Designing a minibinder against mitochondrial GTP:AMP phosphotransferase

The target is metazoan mitochondrial GTP:AMP phosphotransferase: MSGGRTTRLLKMIIMGAPGSGKGTISKRIVSDLHLHFLSSGDALRNEIESKNDVGRLCEKYMKKGLLVPDEILDRIIFDKLKSFKDAGWLLDGFPRTLTQAIALYREELVPDLVIDLQVPFEVIIDRLKDRWVHPGSGRIYNLQYNKPKIPGLDDLTGEPLIQRHDDQPDTVLARLEHYKELTIPVSEFFRDRHKLVSFTGSESDVIWPEIRKYLHDYLDRRQAEDESQIYL

Our starting binder is: SKEEKIEILKEIKQYLLQMIFFYIDVFLDPDDDEDGNPSGYKFYEENGDSEYLEEIDDSLNKKAKEVKKELKELEKE

Folding the sequences together gives this model.
Amino acid sequence: MSGGRTTRLLKMIIMGAPGSGKGTISKRIVSDLHLHFLSSGDALRNEIESKNDVGRLCEKYMKKGLLVPDEILDRIIFDKLKSFKDAGWLLDGFPRTLTQAIALYREELVPDLVIDLQVPFEVIIDRLKDRWVHPGSGRIYNLQYNKPKIPGLDDLTGEPLIQRHDDQPDTVLARLEHYKELTIPVSEFFRDRHKLVSFTGSESDVIWPEIRKYLHDYLDRRQAEDESQIYL
Amino acid sequence: SKEEKIEILKEIKQYLLQMIFFYIDVFLDPDDDEDGNPSGYKFYEENGDSEYLEEIDDSLNKKAKEVKKELKELEKE
């Protein structure tokens, strides 16, 4: 299999609830297939950090608890995706609505695959209940795999760590239920178009080999189809 | 009418859910639980608005729960 030529055109979206390990899976996909990565959150933060007119407007909406209008957000995302030209990409955090998914098709930015991570809610709740933060720096610890040197204290400053209220089990559960409810129309849109592929599991190390195998099998099938069209 | 109120509440619910996840994606809870290096937390802490953003997130979730409850009661008949 020659992956270099076909991976330049592979276009994917990744979906998954907050705390599902989507970031870890995304990094592995991007590294393995040599794709550009775009997250909607990163795109917006980059605009804000650039201090341009668009970034200042986006920041104003977000700090007031308002959505950035689709006219602005869609254009930021579409311009960035188009800047990749013939290269492949992985998109995270967009679309979040059916309207945005339709807009991707209208802009001819149709994904080849949409990867849907389905991690059990109880696993996600367990991951977040052990997360501790140093408020002043934003440094993050986890009692299971990234413990502070001294319990309850930040490694660099010695200042107290806190547990965020939005990491509490009841809050996390509510967010996960909201995520499920919000994403059903988007998932159905891509499923109806035969783009959606779902992976269920508790750990990224278990899910990743299944995703990797699927993606490489898909690329093999696509390459075979492309070669047969050359002879027609 | 009751049907018009239900449709308006469904639209409000969708807007609230989008705001909640937009805030999570950008400000509050990065989706990388294994690495602990979230871009959202970095923006949040570098801008110094953490308590304010948490208050917005709490308000959005509270309103979403209230809207869902009202929809459930109206749809019960």
């Amino acid at each position: 299999m020659s992956g270099g030529r076909t991976t330049r055109l592979l276009k994917m979206i990744i979906m998954g609830a907050p705390g599902s390990g989507k970031g870890t899976i995304s990094k592995r996909i991007v590294s393995d297939l040599h794709l550009h990565f775009l997250s909607s959150g990163d795109a917006l933060r980059n605009e804000i950090e650039s201090k341009n007119d668009v970034g200042r407007l986006c920041e104003k909406y977000m700090k007031k608890g308002l959505l950035v209008p689709d006219e602005i957000l869609d254009r930021i995302i579409f311009d960035k995706l188009k800047s990749f030209k013939d290269a492949g990409w992985l998109l995270d955090g967009f679309p979040r609505t059916l309207t945005q998914a339709i807009a991707l098709y209208r802009e001819e930015l149709v994904p080849d695959l949409v990867i849907d991570l389905q991690v059990p809610f109880e696993v996600i709740i367990d991951r977040l209940k052990d997360r501790w933060v140093h408020p002043g720096s934003g440094r993050i610890y986890n009692l299971q795999y990234n413990k502070p040197k001294i319990p309850g204290l930040d490694d660099l400053t010695g200042e107290p760590l806190i547990q965020r209220h939005d990491d509490q089990p009841d809050t996390v559960l509510a967010r996960l239920e909201h995520y499920k409810e919000l994403t059903i129309p988007v998932s159905e849109f891509f499923r109806d178009r035969h783009k959606l592929v779902s992976f269920t599991g508790s750990e990224s190390d278990v899910i990743w080999p299944e995703i990797r195998k699927y993606l490489h099998d898909y690329l093999d099938r696509r390459q075979a189809e492309d070669e047969s069209q050359i002879y027609l | 009418s009751k049907e018009e109120k239900i449709e308006i509440l469904k639209e409000i619910k969708q807007y609230l859910l989008q705001m909640i996840f937009f805030y999570i994606d950008v400000f509050l809870d990065p989706d990388d639980d294994e690495d602990g290096n979230p871009s959202g937390y970095k923006f949040y802490e570098e801008n110094g608005d953490s308590e304010y953003l948490e208050e917005i997130d709490d308000s959005l979730n509270k309103k979403a729960k209230e809207v869902k409850k009202e929809l459930k009661e109206l749809e019960k008949e």

Every structure and outcome here is a computed prediction, not a measurement.

We begin with three binder changes: D29P, D35P and N47Y. Loop residue Asp29 only grazes target Arg131, while Asp35 in the same loop and Asn47 in helix 2 make no lasting contact. The predicted effect is positive. Pro29 now rests against target Arg164 and hydrogen-bonds to it through its backbone, Pro35 brushes Lys27, and Tyr47 lies against Glu59 and Lys63, hydrogen-bonding to the former. New contacts or a stiffer loop could be responsible, and we carry all three changes into the parent, our best design so far.

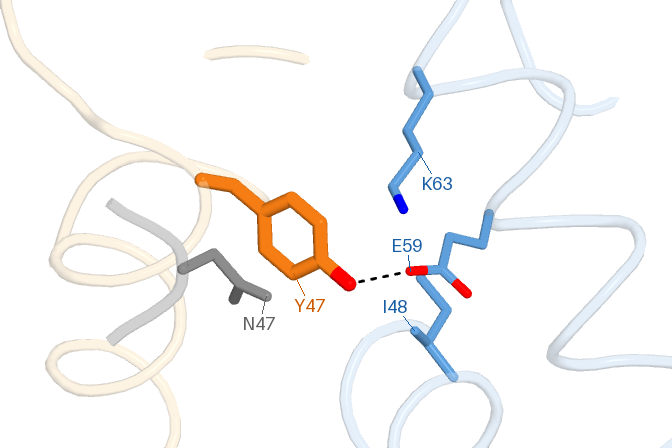
N47Y near target Ile48, Glu59 and Lys63, with the old binder overlaid on the new pose; old side chains are gray, new ones orange and target residues blue. In every panel, a dashed line is a polar contact in that particular model; the discussion ignores those that don't recur across predictions.

Next comes F21R, in helix 1, where the phenylalanine sits among target Pro18, Arg96, Tyr179 and Leu182. This change is predicted to weaken binding. Arginine loses Pro18, and its charge probably suits neither the greasy surroundings nor nearby Arg96.

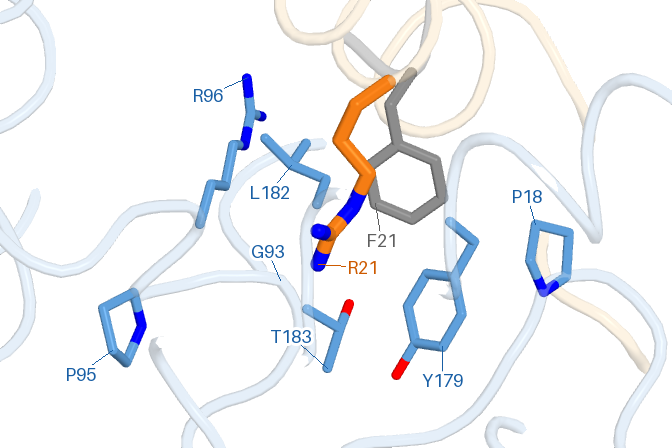
F21R among target Pro18, Arg96, Tyr179 and Leu182.

In helix 3, N61K replaces an asparagine that hydrogen-bonds to target His178. The variant scores far below the parent. It yields no reliable bound model, so we can only suspect that a long, charged side chain fits badly here.

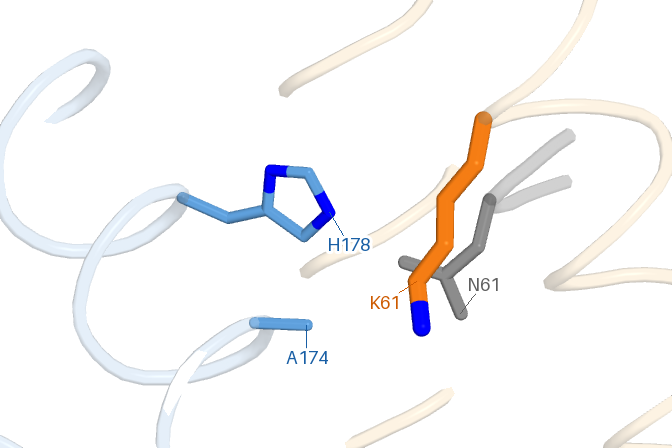
N61K near target Ala174 and His178.

E54A, also in helix 3, shortens a glutamate lying against target His165. Predicted affinity is essentially unchanged. Alanine still touches His165, suggesting that the carboxylate adds little.

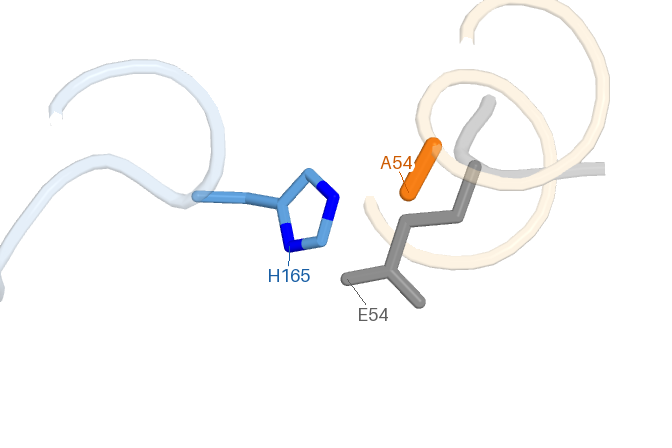
E54A beside target His165.

Now we pair E34T with N61H. Loop residue Glu34 skims target Thr24 and Ile140, and Asn61 has its bond to His178. The pair is expected to hurt binding. Again the complex cannot be modelled reliably. The lysine result casts suspicion on position 61, but we cannot separate the two changes.

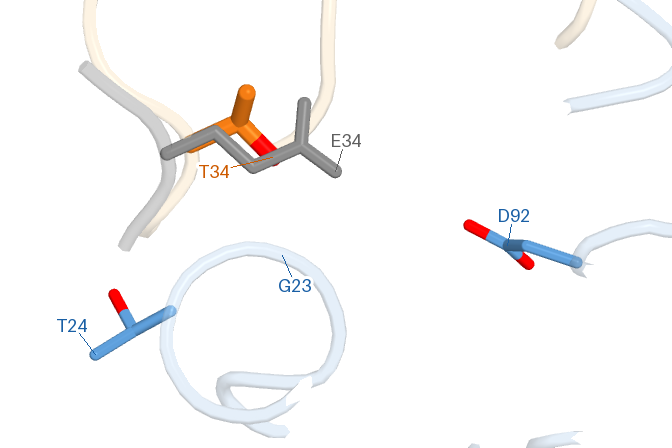
E34T near target Gly23, Thr24 and Asp92.

Back in helix 1, take M19T and F22Q. Met19 covers target Gly65, Leu66 and Leu67, and Phe22 meets Leu44, Leu67 and Val68. Together they are expected to enhance affinity greatly, and both join the parent. Thr19 keeps the two leucines. Gln22 keeps the ring's neighbours and adds a hydrogen bond to the Val68 backbone, plausibly satisfying a polar group within a greasy patch. This variant alone cannot divide the credit.

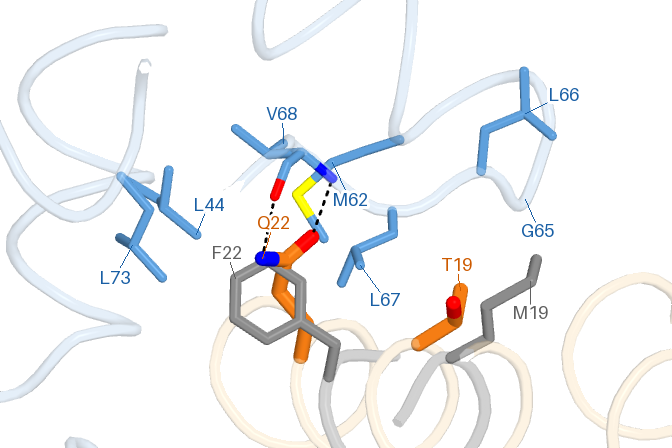
F22Q and M19T with target Leu44, Leu66, Leu67 and Val68.

Consider Y15I with E54Q. Tyr15, in helix 1, touches target Leu67 and hydrogen-bonds to its backbone, while Glu54 touches His165. The variant scores level with the parent. Both new residues keep their neighbours, and the lost tyrosine hydrogen bond seems dispensable.

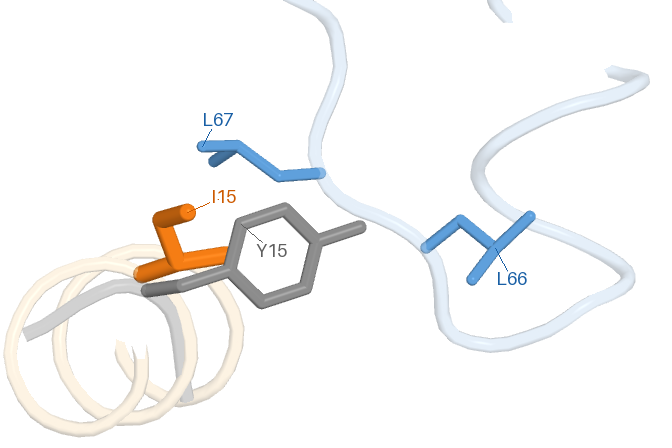
Y15I beside target Leu66 and Leu67.

Q18M and Q22E both alter helix 1. Gln18 contacts target Leu67 and Thr97 and hydrogen-bonds to Asp70, and Gln22 holds the Val68 backbone. Here the predicted effect is negative. Yet Met18 gains Leu182, and Glu22 keeps its hydrogen bond and adds a salt bridge to Arg96. Burying a charge may be costly, and binder Phe21 loses touch with Arg96 and Leu182, but either change could be responsible.

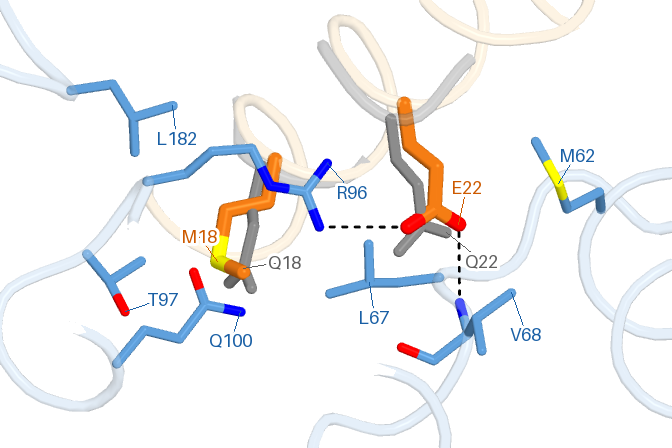
Q22E and Q18M near target Val68, Arg96, Thr97 and Leu182.

Further along helix 1, I24R replaces an isoleucine resting against target Arg175. This is predicted to strengthen binding, so Arg24 enters the parent. It keeps that contact and forms a salt bridge with target Asp166, which apparently outweighs the like charges of Arg164 and Arg175.

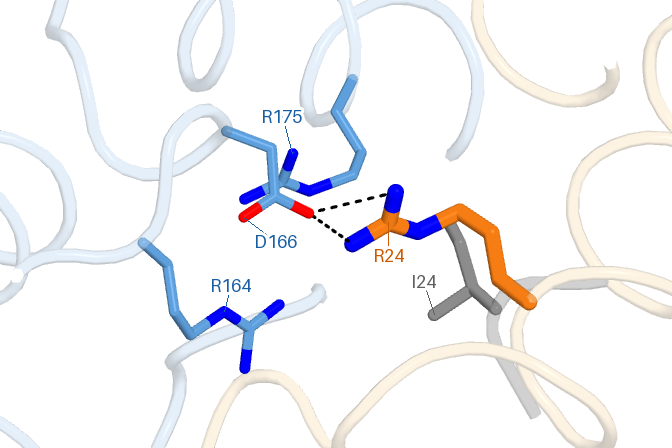
I24R among target Arg164, Asp166 and Arg175.

In the loop we try D33S and E34D. Asp33 grazes target Ile140, and Glu34 now leans on Thr24. The predicted effect is neutral. Ser33 makes only glancing contacts and Asp34 keeps Thr24, so little is traded.

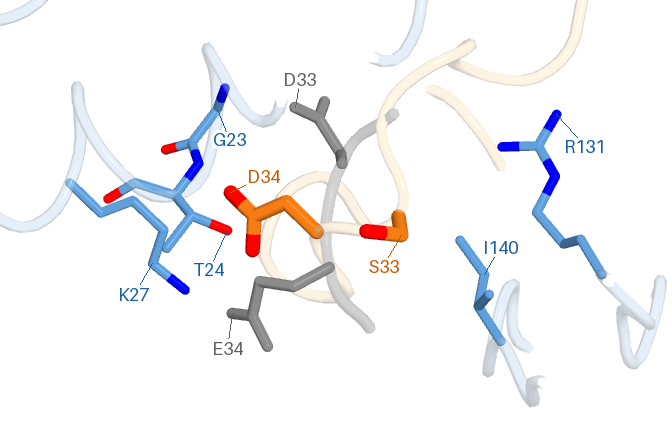
D33S and E34D near target Thr24, Arg131 and Ile140, with the old binder overlaid on the new pose.

Q18E, E34M and D58Q come together. Gln18 lies against target Leu67 and Thr97, Glu34 against Thr24, and Asp58 in helix 3 just reaches His165. Modelled affinity hardly moves. Glu18 keeps both neighbours despite approaching the like charge of Asp70, while Met34 and Gln58 only skim the target. These positions look permissive.

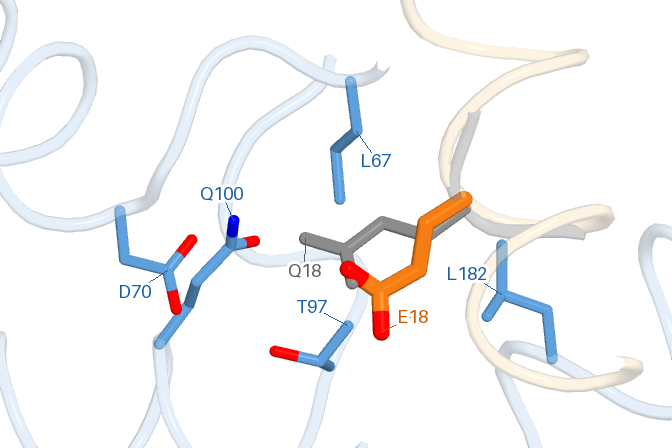
Q18E near target Leu67, Asp70 and Thr97.

V26W enlarges a helix 1 valine nestled among target Leu44, Arg45 and Met62. It is expected to reduce affinity sharply. Tryptophan reaches Val68 but gives up Arg45, and binder Gln22 loses Leu44. The ring is probably too bulky for this site.

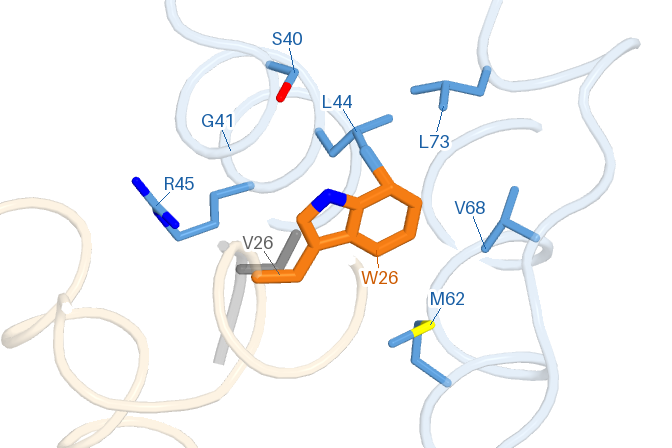
V26W among target Leu44, Arg45, Met62 and Val68.

We turn to Q18S, Y23F and K68D. Gln18 touches target Leu67 and Thr97, and Tyr23 in helix 1 touches Met62. Lys68 in helix 3 hydrogen-bonds to His178 and forms a salt bridge with Glu181. The variant scores about the same as the parent. Ser18 keeps only Leu67, Phe23 keeps Met62, and Asp68 still bonds to His178 while facing Glu181. Neither the hydroxyl nor the salt bridge appears essential.

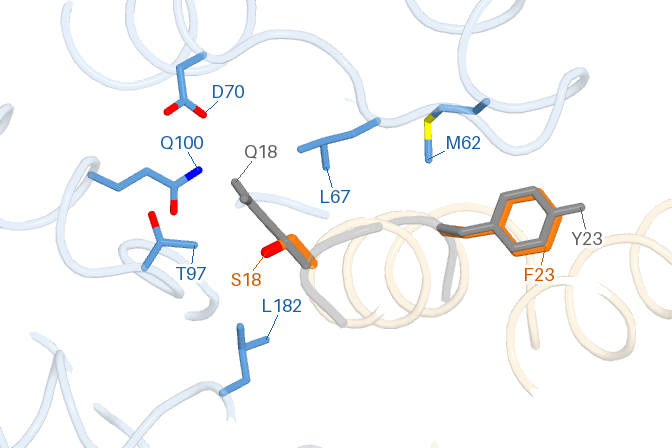
Q18S and Y23F near target Met62, Leu67 and Thr97.

In helix 2, Y41K removes a ring that lies across target Val133, Pro135 and Gly138. Predicted binding holds steady. Lysine merely brushes Ser137 and Gly138, so that patch seems to contribute little.

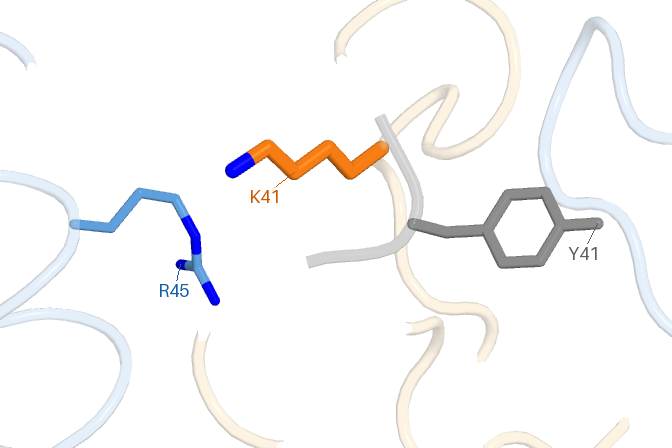
Y41K with target Arg45, the old binder overlaid on the new pose.

Q22F restores the starting residue in place of the glutamine that contacts target Leu44, Leu67 and Val68. The variant scores below the parent. The ring keeps Leu67 but shifts toward Leu73, Arg96 and Gln100, and the Val68 backbone bond disappears. With Thr19 held constant, this supports a contribution from Gln22 itself, likely through that bond.

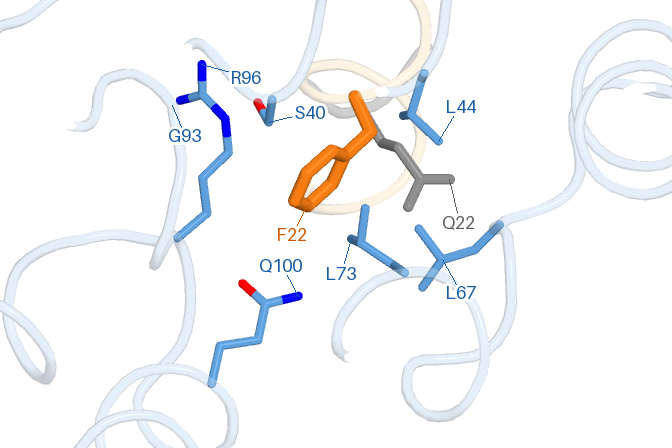
Q22F among target Leu67, Leu73, Arg96 and Gln100.

K68E reverses the charge of the lysine that engages target His178 and Glu181. We see no real change in predicted affinity. Glutamate keeps the His178 bond, and charge seems unimportant here. Binder Asn61 loses its own His178 bond, as in several neutral variants, so that bond alone cannot explain the outcomes at position 61.

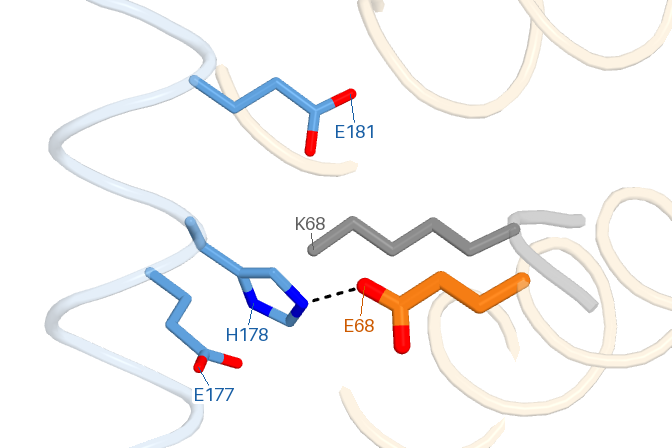
K68E near target Glu177, His178 and Glu181.

L17Y, T19R and F21Q all fall in helix 1. Leu17 touches target His178 and Leu182, and Thr19 touches Leu66 and Leu67. Phe21 is now surrounded by Pro18, Arg96, Arg175, His178, Tyr179 and Leu182. The predicted effect is strongly negative. Tyr17 adds contact with Glu181 and Arg19 bonds to the Gly65 backbone, but Gln21 retains only Arg96. Losing the ring is the likeliest cause, in line with F21R, though this variant does not isolate it.

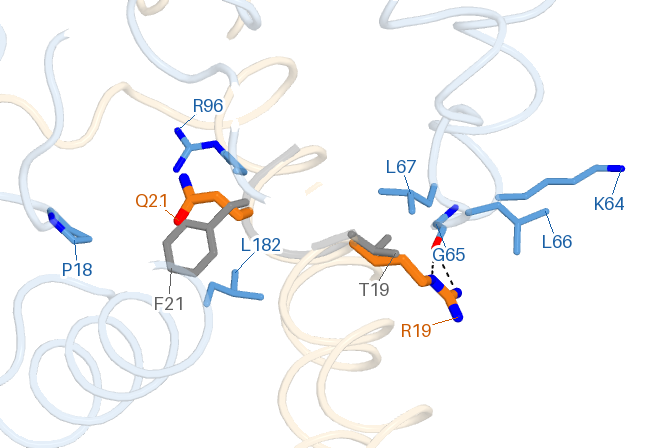
F21Q and T19R near target Pro18, Gly65, Leu67, Arg96 and Leu182.

The best design carries M19T, F22Q, I24R, D29P, D35P and N47Y. It scores far above the start, with a confidently modelled interface.

Its sequence is: SKEEKIEILKEIKQYLLQTIFQYRDVFLPPDDDEPGNPSGYKFYEEYGDSEYLEEIDDSLNKKAKEVKKELKELEKE

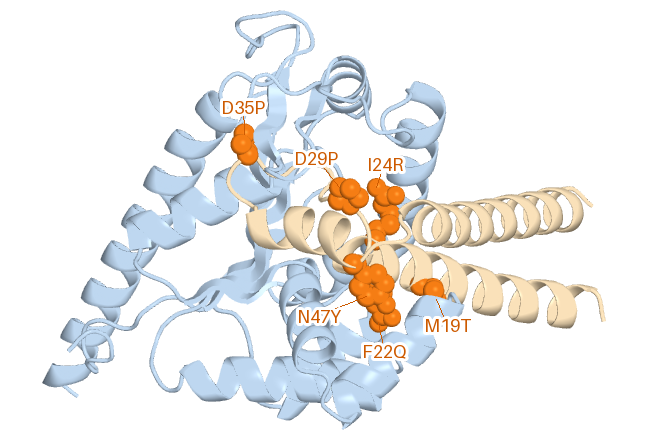
The final complex, with the target pale blue, the binder pale orange and the changed side chains as orange spheres.

So what does this target want? The predictions favor an interface built around helix 1. They favor an aromatic ring at binder position 21, against target Pro18, Tyr179 and Leu182, and a neutral glutamine at 22 that can reach the Val68 backbone. Position 24 does well with an arginine that reaches Asp166, and 26 with a compact hydrophobic residue beside Leu44 and Met62. Asn61 is best retained, for reasons the contacts leave unclear. Thr19, Pro29, Pro35 and Tyr47 belong to favored combinations, though their separate contributions are unknown.

Binder positions 15, 18, 23, 33, 34, 41, 54, 58 and 68 tolerate at least some substitutions with little predicted effect. The predictions disfavor a charged or polar residue at 21, phenylalanine and perhaps glutamate at 22, a bulky ring at 26, and lysine or possibly histidine at 61.